# Side-chain edits in a nanobody against a DUF2314 domain-containing protein

The target is a DUF2314 domain-containing protein from Betaproteobacteria.

Target sequence: MCNCKHTAEDFELASEAPFNPTLIEVDSEWFEIGLQDVEYMEENFPDTFSIPEKEIRESIPVGMMAKVIVDWGIEDVPNERFWFEVTSTQVDDVGNLAYFGVLRNNTIVAPWGAMMGPIYVWNICDVDVEEFLNRHAVGCACDRCQQIELAA

Starting nanobody sequence: QVQLVESGGGLVQPGGSLRLSCAASGITISDNQMGWYRQAPGKQRELVARSNYRGDTDYADSVKGRFTISRDNDKSTVYLQMNSLKPEDTAVYYCNILIKDRWEKKLYISWGQGTQVTVSS

Co-folded model of the target and the binder:
Amino acid sequence: MCNCKHTAEDFELASEAPFNPTLIEVDSEWFEIGLQDVEYMEENFPDTFSIPEKEIRESIPVGMMAKVIVDWGIEDVPNERFWFEVTSTQVDDVGNLAYFGVLRNNTIVAPWGAMMGPIYVWNICDVDVEEFLNRHAVGCACDRCQQIELAA
Amino acid sequence: QVQLVESGGGLVQPGGSLRLSCAASGITISDNQMGWYRQAPGKQRELVARSNYRGDTDYADSVKGRFTISRDNDKSTVYLQMNSLKPEDTAVYYCNILIKDRWEKKLYISWGQGTQVTVSS
């Protein structure tokens, strides 16, 4: 299996457009929307745009909140930044880590709790480690919570 | 050809009530999410209340307990009952409908023209 630029080829196509496709659940049906490539943004606008380190964005545990920037693909609807809570992960056919989760904001299109994914490492513009640790302060044994506590 | 027409706005004193209506034509609303949004001068449009096709509702925190969204599918109309109005509720109120294109798996929004609500101090 090639773990080369195959994902980068898909990424390069999305880099020519500033957003990558993902799916969101609306009324128990799935629809395509775009997620911004925030690694592209940091690379091209480093003085004003900053994201967490890749190591952090690659190791978001189930239950931790992460932020993305969505382009709804709808005229006159602005891009939105919103939080999602990670509910599962998988590795796709080309070896990229993909997150799946649920909205933890109300957005102009989809409500709190709507399911979405895949969300890739290059889509994540923020994480809320402090909120996660506060919720898990009472002896959570999950692997990521243990890793965060050791790194703190 | 989806068209939305809001009505029921106006001038009201603090503590008063208004009921907004949004009539849809060119579409049957029973299968669609509909919502009310508001925009004050110089601000972005924000969610006020939303109703999905099953009747589940969602409200902005600032209006919970004071505003109620409802719909009448037979009249293709969605309503916003606004009680205990505050000066902070002054804005243009818009309705919208979220349109699902199941063939292309795309989402579209149609907006109404807006109706002014002014809560005088």

All structures and outcomes here reflect how a predictive model sees the interface, and none is a laboratory measurement.

## CDR2, CDR3 and the target's acidic stretch

Candidate 1 combines Y59V in CDR2 with R102W in CDR3 (numbering is sequential along each chain) and is predicted to bind far worse than the starting design, the first incumbent. Binder Tyr59 only grazes target Asn106, whereas Arg102 forms a salt bridge with target Glu29. The candidate has no reliable pose, but tryptophan's inability to pair with that charge is a plausible cause.

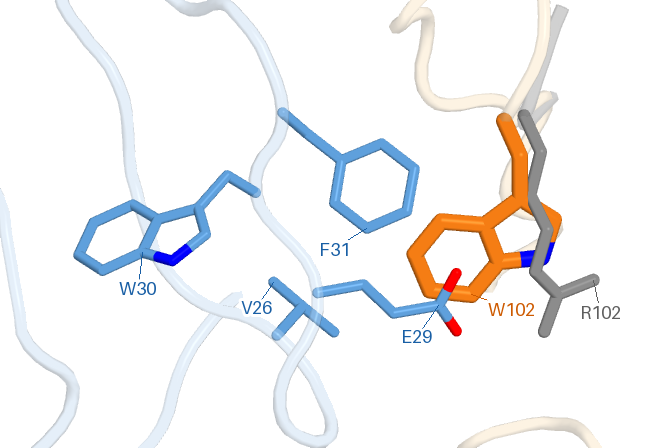
R102W overlaid on the incumbent's pose near target Glu29 and Trp30, with the old side chain gray, the new one orange and target residues blue. The close-ups each come from a single predicted structure, whose polar contacts are dashed; the description keeps to bonds found in a majority of the models.

Candidate 2, with R50Y and R102M, ranks far lower. In the incumbent, CDR2 Arg50 hydrogen-bonds to target Asn106 and the backbone of Thr107. Tyrosine is unlikely to reproduce that arrangement, and neutral methionine cannot keep the salt bridge to target Glu29. No dependable pose emerges, and either loss could be responsible.

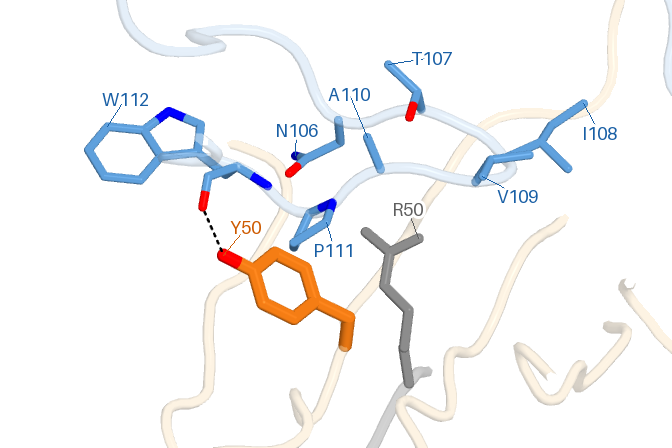
R50Y beside the target loop from Asn106 to Trp112.

Candidate 3 carries Y53V, D58H and L98F and is expected to be a much weaker binder. Binder Tyr53 rests against target Asp27 and Leu98 against target Val109, while Asp58 is peripheral. Valine may fall short or phenylalanine may crowd the interface, although the candidate's placement is too uncertain to tell.

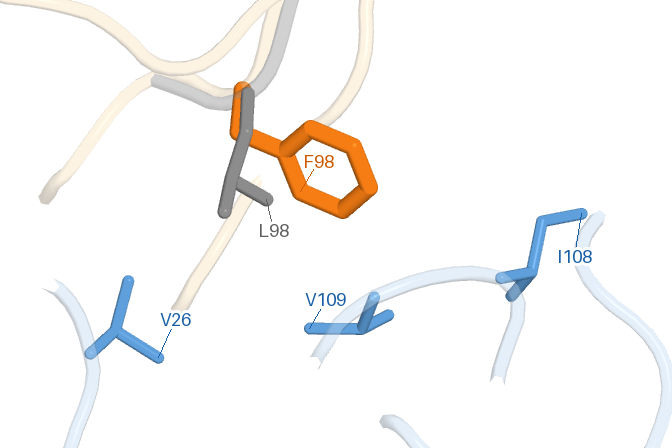
L98F overlaid on the incumbent's pose, with target Val26, Ile108 and Val109.

With Y53K, K100E and I109G in candidate 4, the modelled interaction gets much weaker and the pose becomes uncertain. CDR3 Lys100 pairs with target Asp27 and Glu29, so glutamate would probably be repelled there. Glycine also removes the side chain that meets target Ile74, and Y53K removes the ring beside target Asp27.

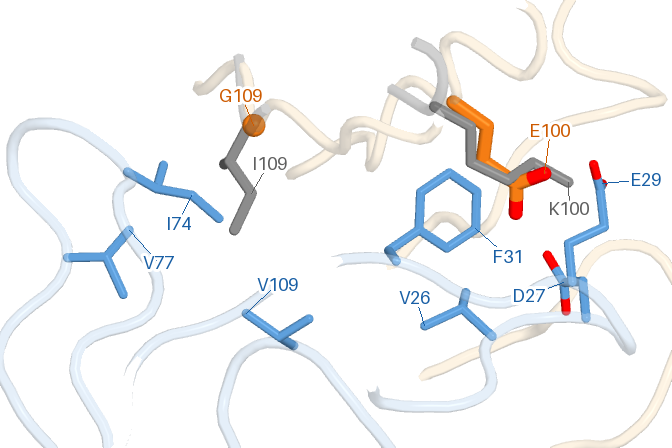
K100E and I109G overlaid on the incumbent's pose, with target Asp27, Glu29, Phe31 and Ile74.

Candidate 5 introduces K100R and L107M, which together are predicted to diminish binding. Both original CDR3 residues lie against target Phe31. The edits preserve charge and hydrophobicity yet leave no convincing pose, suggesting that side-chain shape matters around this ring.

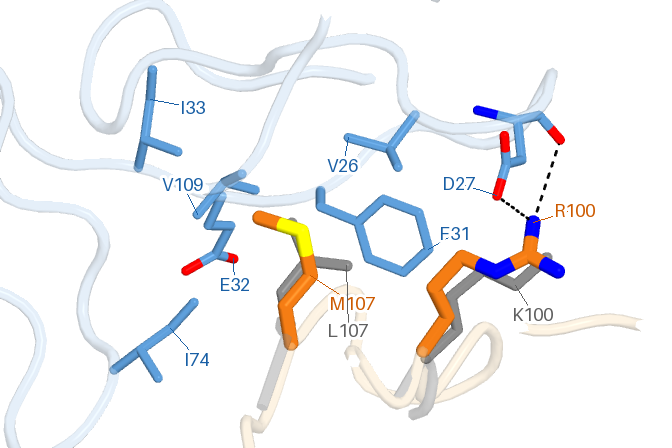
L107M and K100R near target Val26, Asp27 and Phe31.

Candidate 6, bearing D58A, Y59R and L107N, ranks far lower. Binder Asp58 and Tyr59 only brush the target around Asn106. The likelier cost is swapping leucine for polar asparagine against target Phe31, though there is no trustworthy pose to confirm it.

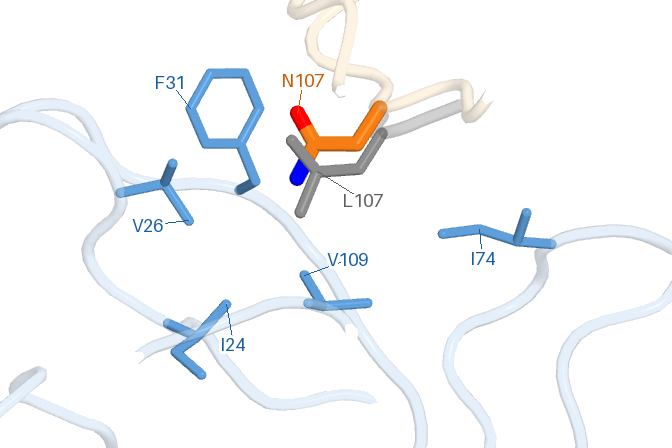
L107N overlaid on the incumbent's pose, with target Val26, Phe31 and Ile74.

Candidate 7 makes the edits D58S, L98M and D101T and is predicted to bind much worse, so the starting design remains the incumbent. Of the replaced residues, only Leu98 makes a firm contact, with target Val109. Flexible methionine may fit there less well, but the candidate cannot be placed reliably and the cause stays open.

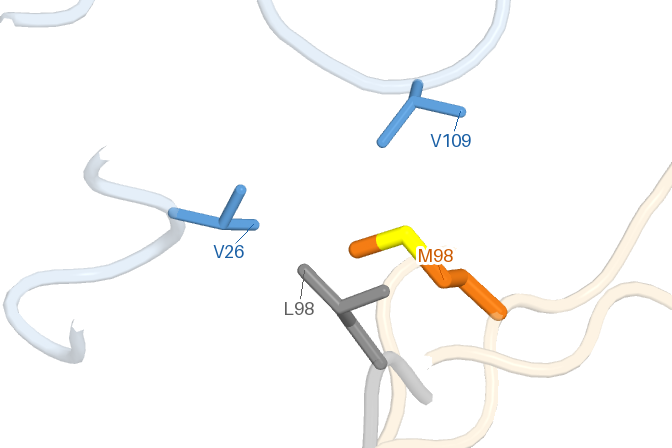
L98M with target Val26 and Val109.

## Contacts with the target's backbone

Candidate 8 pairs K105R with Y108N in CDR3 and is predicted to boost binding. Binder Arg105 keeps the backbone-to-backbone hydrogen bond with target Glu32 and also bonds to the backbone of Trp30, as suits arginine's broad donor group. Binder position 108 still only skims target Ile74, while Arg50 gains a bond to the backbone of target Ala110. The added bonds may explain the gain, and both edits carry forward.

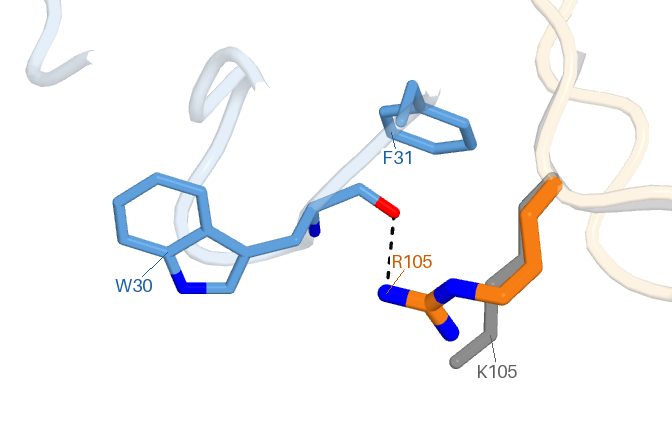
K105R beside target Trp30 and Phe31.

Candidate 9 adds Q33R in CDR1 and D58E in CDR2 and ranks higher. Binder Gln33 bonds to the backbone of target Val109, and the longer arginine reaches that of Ile108 too. Binder Glu58 shifts its packing from target Asn106 to Pro111. These gains apparently outweigh the loss of binder Arg50's bond to target Asn106 and Leu98's contact with target Val109. This candidate becomes the incumbent.

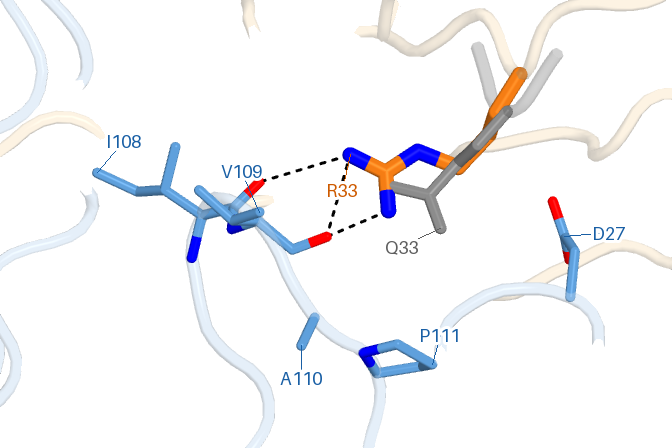
Q33R with target Asp27 and the stretch from Ile108 to Pro111.

Candidate 10, with N52Y, E58R and L107I, is expected to be a far weaker binder. Binder Ile107 touches target Val26 and Val109 as well as Phe31, but Arg58 gives up target Pro111, and Tyr52 remains marginal. Framework Tyr37 loses its bond to the backbone of target Ile108, Leu47 leaves target Asn106, and Arg50 releases target Ala110. Extra local packing seems not to compensate for a looser hold on this loop.

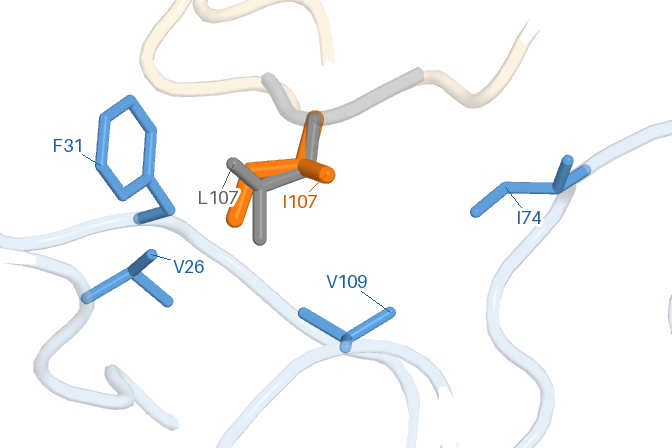
L107I among target Val26, Phe31, Ile74 and Val109.

In candidate 11, which carries E58D, Y59W and W103P, the modelled interaction gets stronger. The restored Asp58 and new Trp59 barely reach the target, and CDR3 position 103 has no steady contact before or after. The benefit may be indirect: binder Arg50 regains its bond to target Asn106, and Asn52 settles against target Asp27. All three edits are kept.

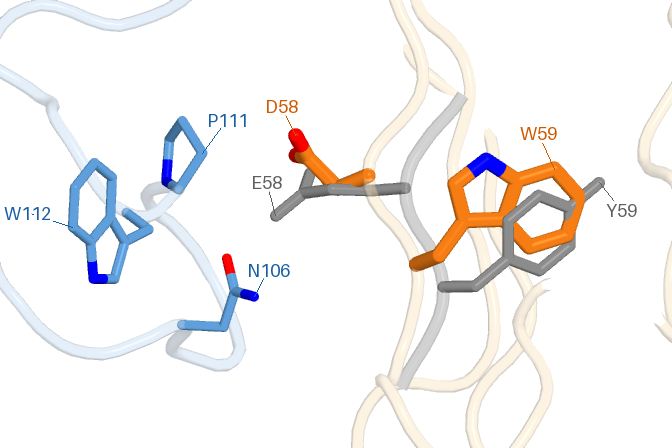
E58D and Y59W near target Asn106, Pro111 and Trp112.

## The Phe31 patch and the Asn106 loop of the target

Candidate 12 combines L98K and L107I and is predicted to bind far worse. In the incumbent, Leu98 sits loosely near target Val26 and Val109, and Leu107 meets target Phe31. Lysine would bring a charge into nonpolar surroundings, a plausible penalty, but the pose is unreliable and isoleucine may contribute too.

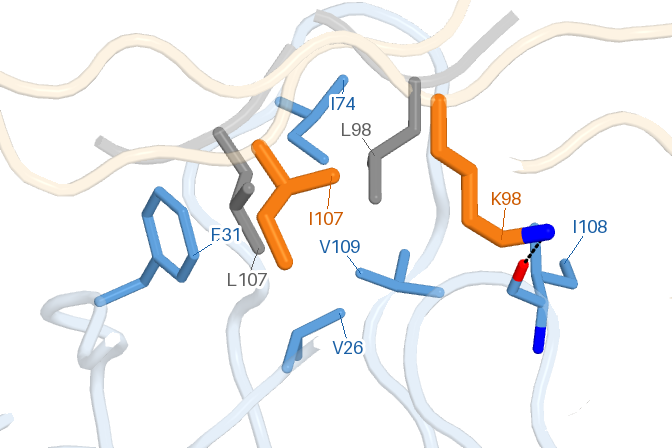
L107I and L98K with target Val26, Phe31 and Val109.

Candidate 13 brings N52M, R54S and L107T and ranks much lower. Binder Met52 trades asparagine's hydrogen bond to target Asp27 for packing against Pro111. Ser54 loses a faint contact with target Ser28, while Thr107 still meets target Phe31. Binder Tyr37, Leu47 and Arg50 all lose interactions with the target's Asn106 loop, which may compound the lost bond at position 52.

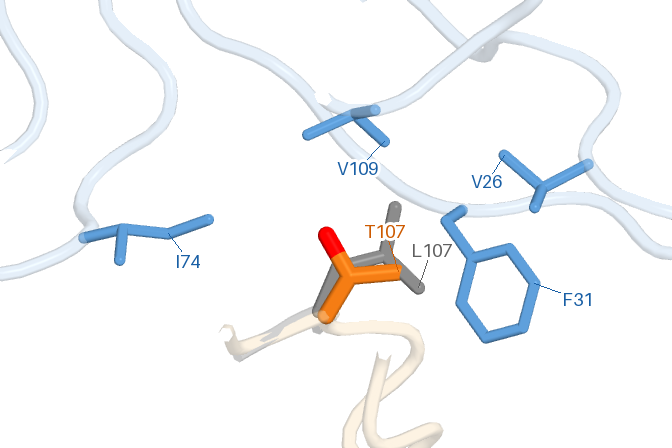
L107T with target Val26, Phe31, Ile74 and Val109.

The edits in candidate 14, R50K, N52Q and I109L, are predicted to diminish binding sharply. Binder Arg50 bonds to target Asn106 and the backbones of Thr107, Ile108 and Ala110, of which lysine retains only Thr107. The longer Gln52 no longer bonds to target Asp27. Leu109 exchanges target Val77 for Ile108 and Val109 while keeping Ile74, and binder Arg33 and Tyr37 lose their bonds to target Ile108. Similar chemistry appears insufficient where hydrogen bonds depend on geometry.

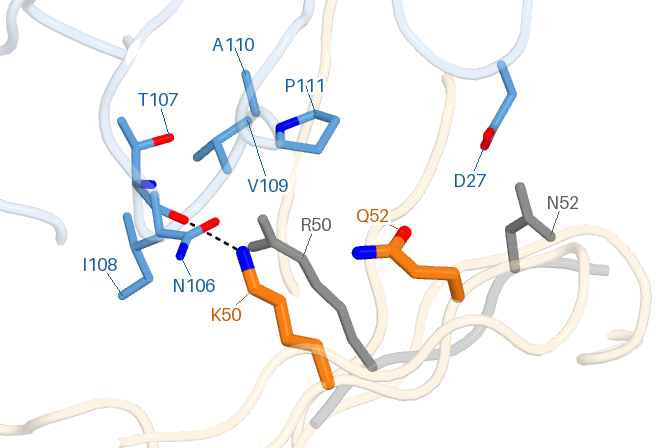
R50K and N52Q with target Asp27 and the loop from Asn106 to Pro111.

Candidate 15, with D58G and L107Y, is expected to be a much weaker binder. Binder Asp58 hardly touches the target, although glycine could loosen CDR2. Tyrosine may be too bulky or polar for leucine's place against target Phe31. Without a credible pose, these explanations cannot be separated.

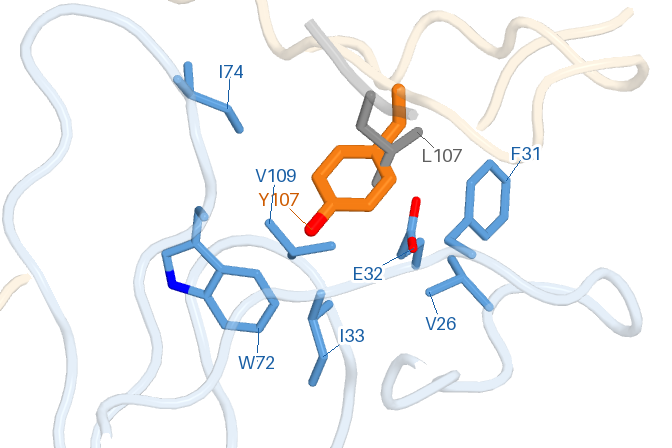
L107Y near target Phe31, Ile33, Trp72 and Ile74.

## The target segment from Val26 to Glu32

Candidate 16 introduces N52P and R105Y and ranks lower. Binder Pro52 cannot donate asparagine's hydrogen bond to target Asp27. Tyr105 preserves the backbone pairing with target Glu32 but loses the salt bridge and packing that arginine makes there in the incumbent. Binder Arg50 also releases target Ala110, so lost polar contacts are a reasonable explanation.

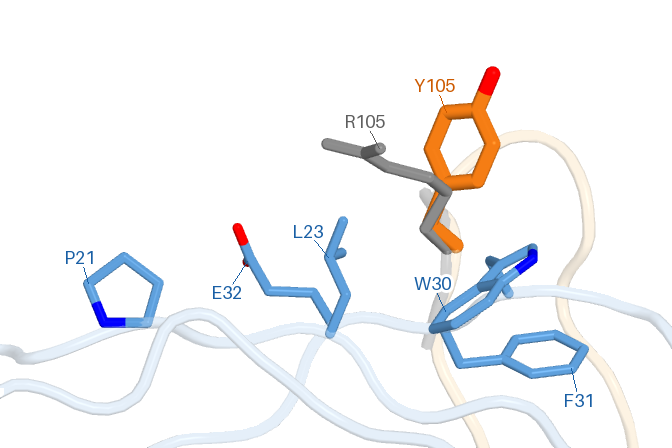
R105Y with target Leu23, Trp30 and Glu32.

Candidate 17 pairs N32H with K100Y and is predicted to bind better. Binder Tyr100 gives up the salt bridges to target Asp27 and Glu29, but hydrogen-bonds to Asp27 and still lies against Asp27 and Phe31. A ring bearing a hydroxyl plausibly suits this mixed acidic and aromatic surface. Binder Leu107 also gains contact with target Val26. CDR1 His32 has no steady contact, though an indirect contribution is possible. Both edits enter the incumbent.

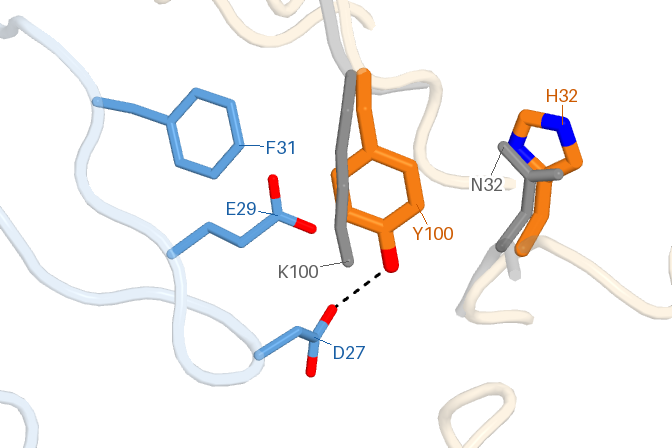
K100Y and N32H, shown with target Asp27, Glu29 and Phe31.

With R54Y, L98N and L107F in candidate 18, the modelled interaction gets far weaker, and the incumbent stands. Binder Arg54 and Leu98 only graze the target around Asp27, whereas Leu107 fits against target Val26 and Phe31. Crowding by phenylalanine or polarity at position 98 could be responsible, but no reliable pose is available to decide.

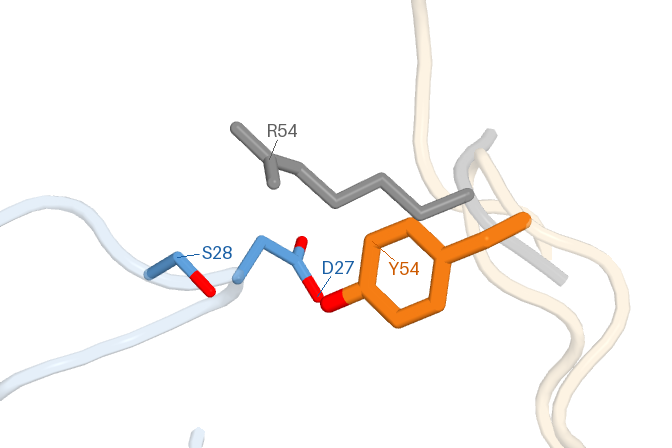
R54Y overlaid on the incumbent's pose beside target Asp27 and Ser28.

## The interface as a whole

Candidate 17 is the best design overall, ranking far higher than the start with a confidently predicted interface. It carries N32H, Q33R, Y59W, K100Y, W103P, K105R and Y108N.

Final sequence: QVQLVESGGGLVQPGGSLRLSCAASGITISDHRMGWYRQAPGKQRELVARSNYRGDTDWADSVKGRFTISRDNDKSTVYLQMNSLKPEDTAVYYCNILIYDRPERKLNISWGQGTQVTVSS

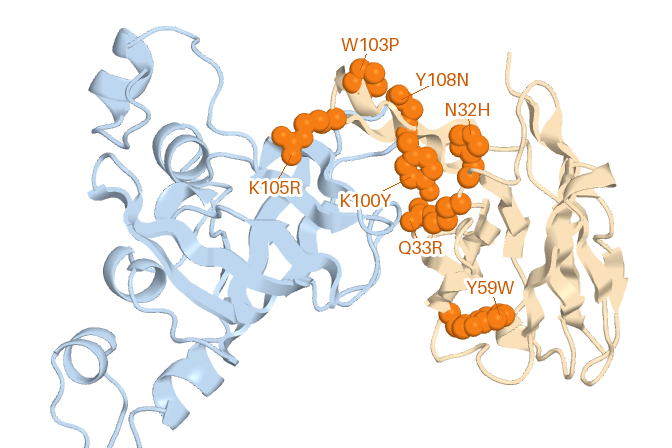
The final complex, with the target pale blue, the binder pale orange and side chains that differ from the start as orange spheres.

Because no edit is tested alone, preferences at single positions remain inferences. Against the target's Asn106 loop, the predictions favor long hydrogen-bond donors that reach the backbone, namely binder Arg33 and Arg50, supported by framework Tyr37, Leu47 and Trp111. Along the acidic stretch, they favor binder Asn52 and Tyr100 facing target Asp27, Tyr53 and Arg102 facing target Glu29, and Arg105 pairing its backbone with target Glu32. Aliphatic residues complete the interface, with binder Leu107 against target Val26 and Phe31, and Ile109 against target Ile74.

The predictions disfavor candidates that replace binder Arg50, Asn52, Leu98, Arg102, Leu107 or Ile109, or that put an acid at position 100. Above all, they favor keeping the hydrogen bonds to the target loop's backbone over gaining hydrophobic contact at their expense.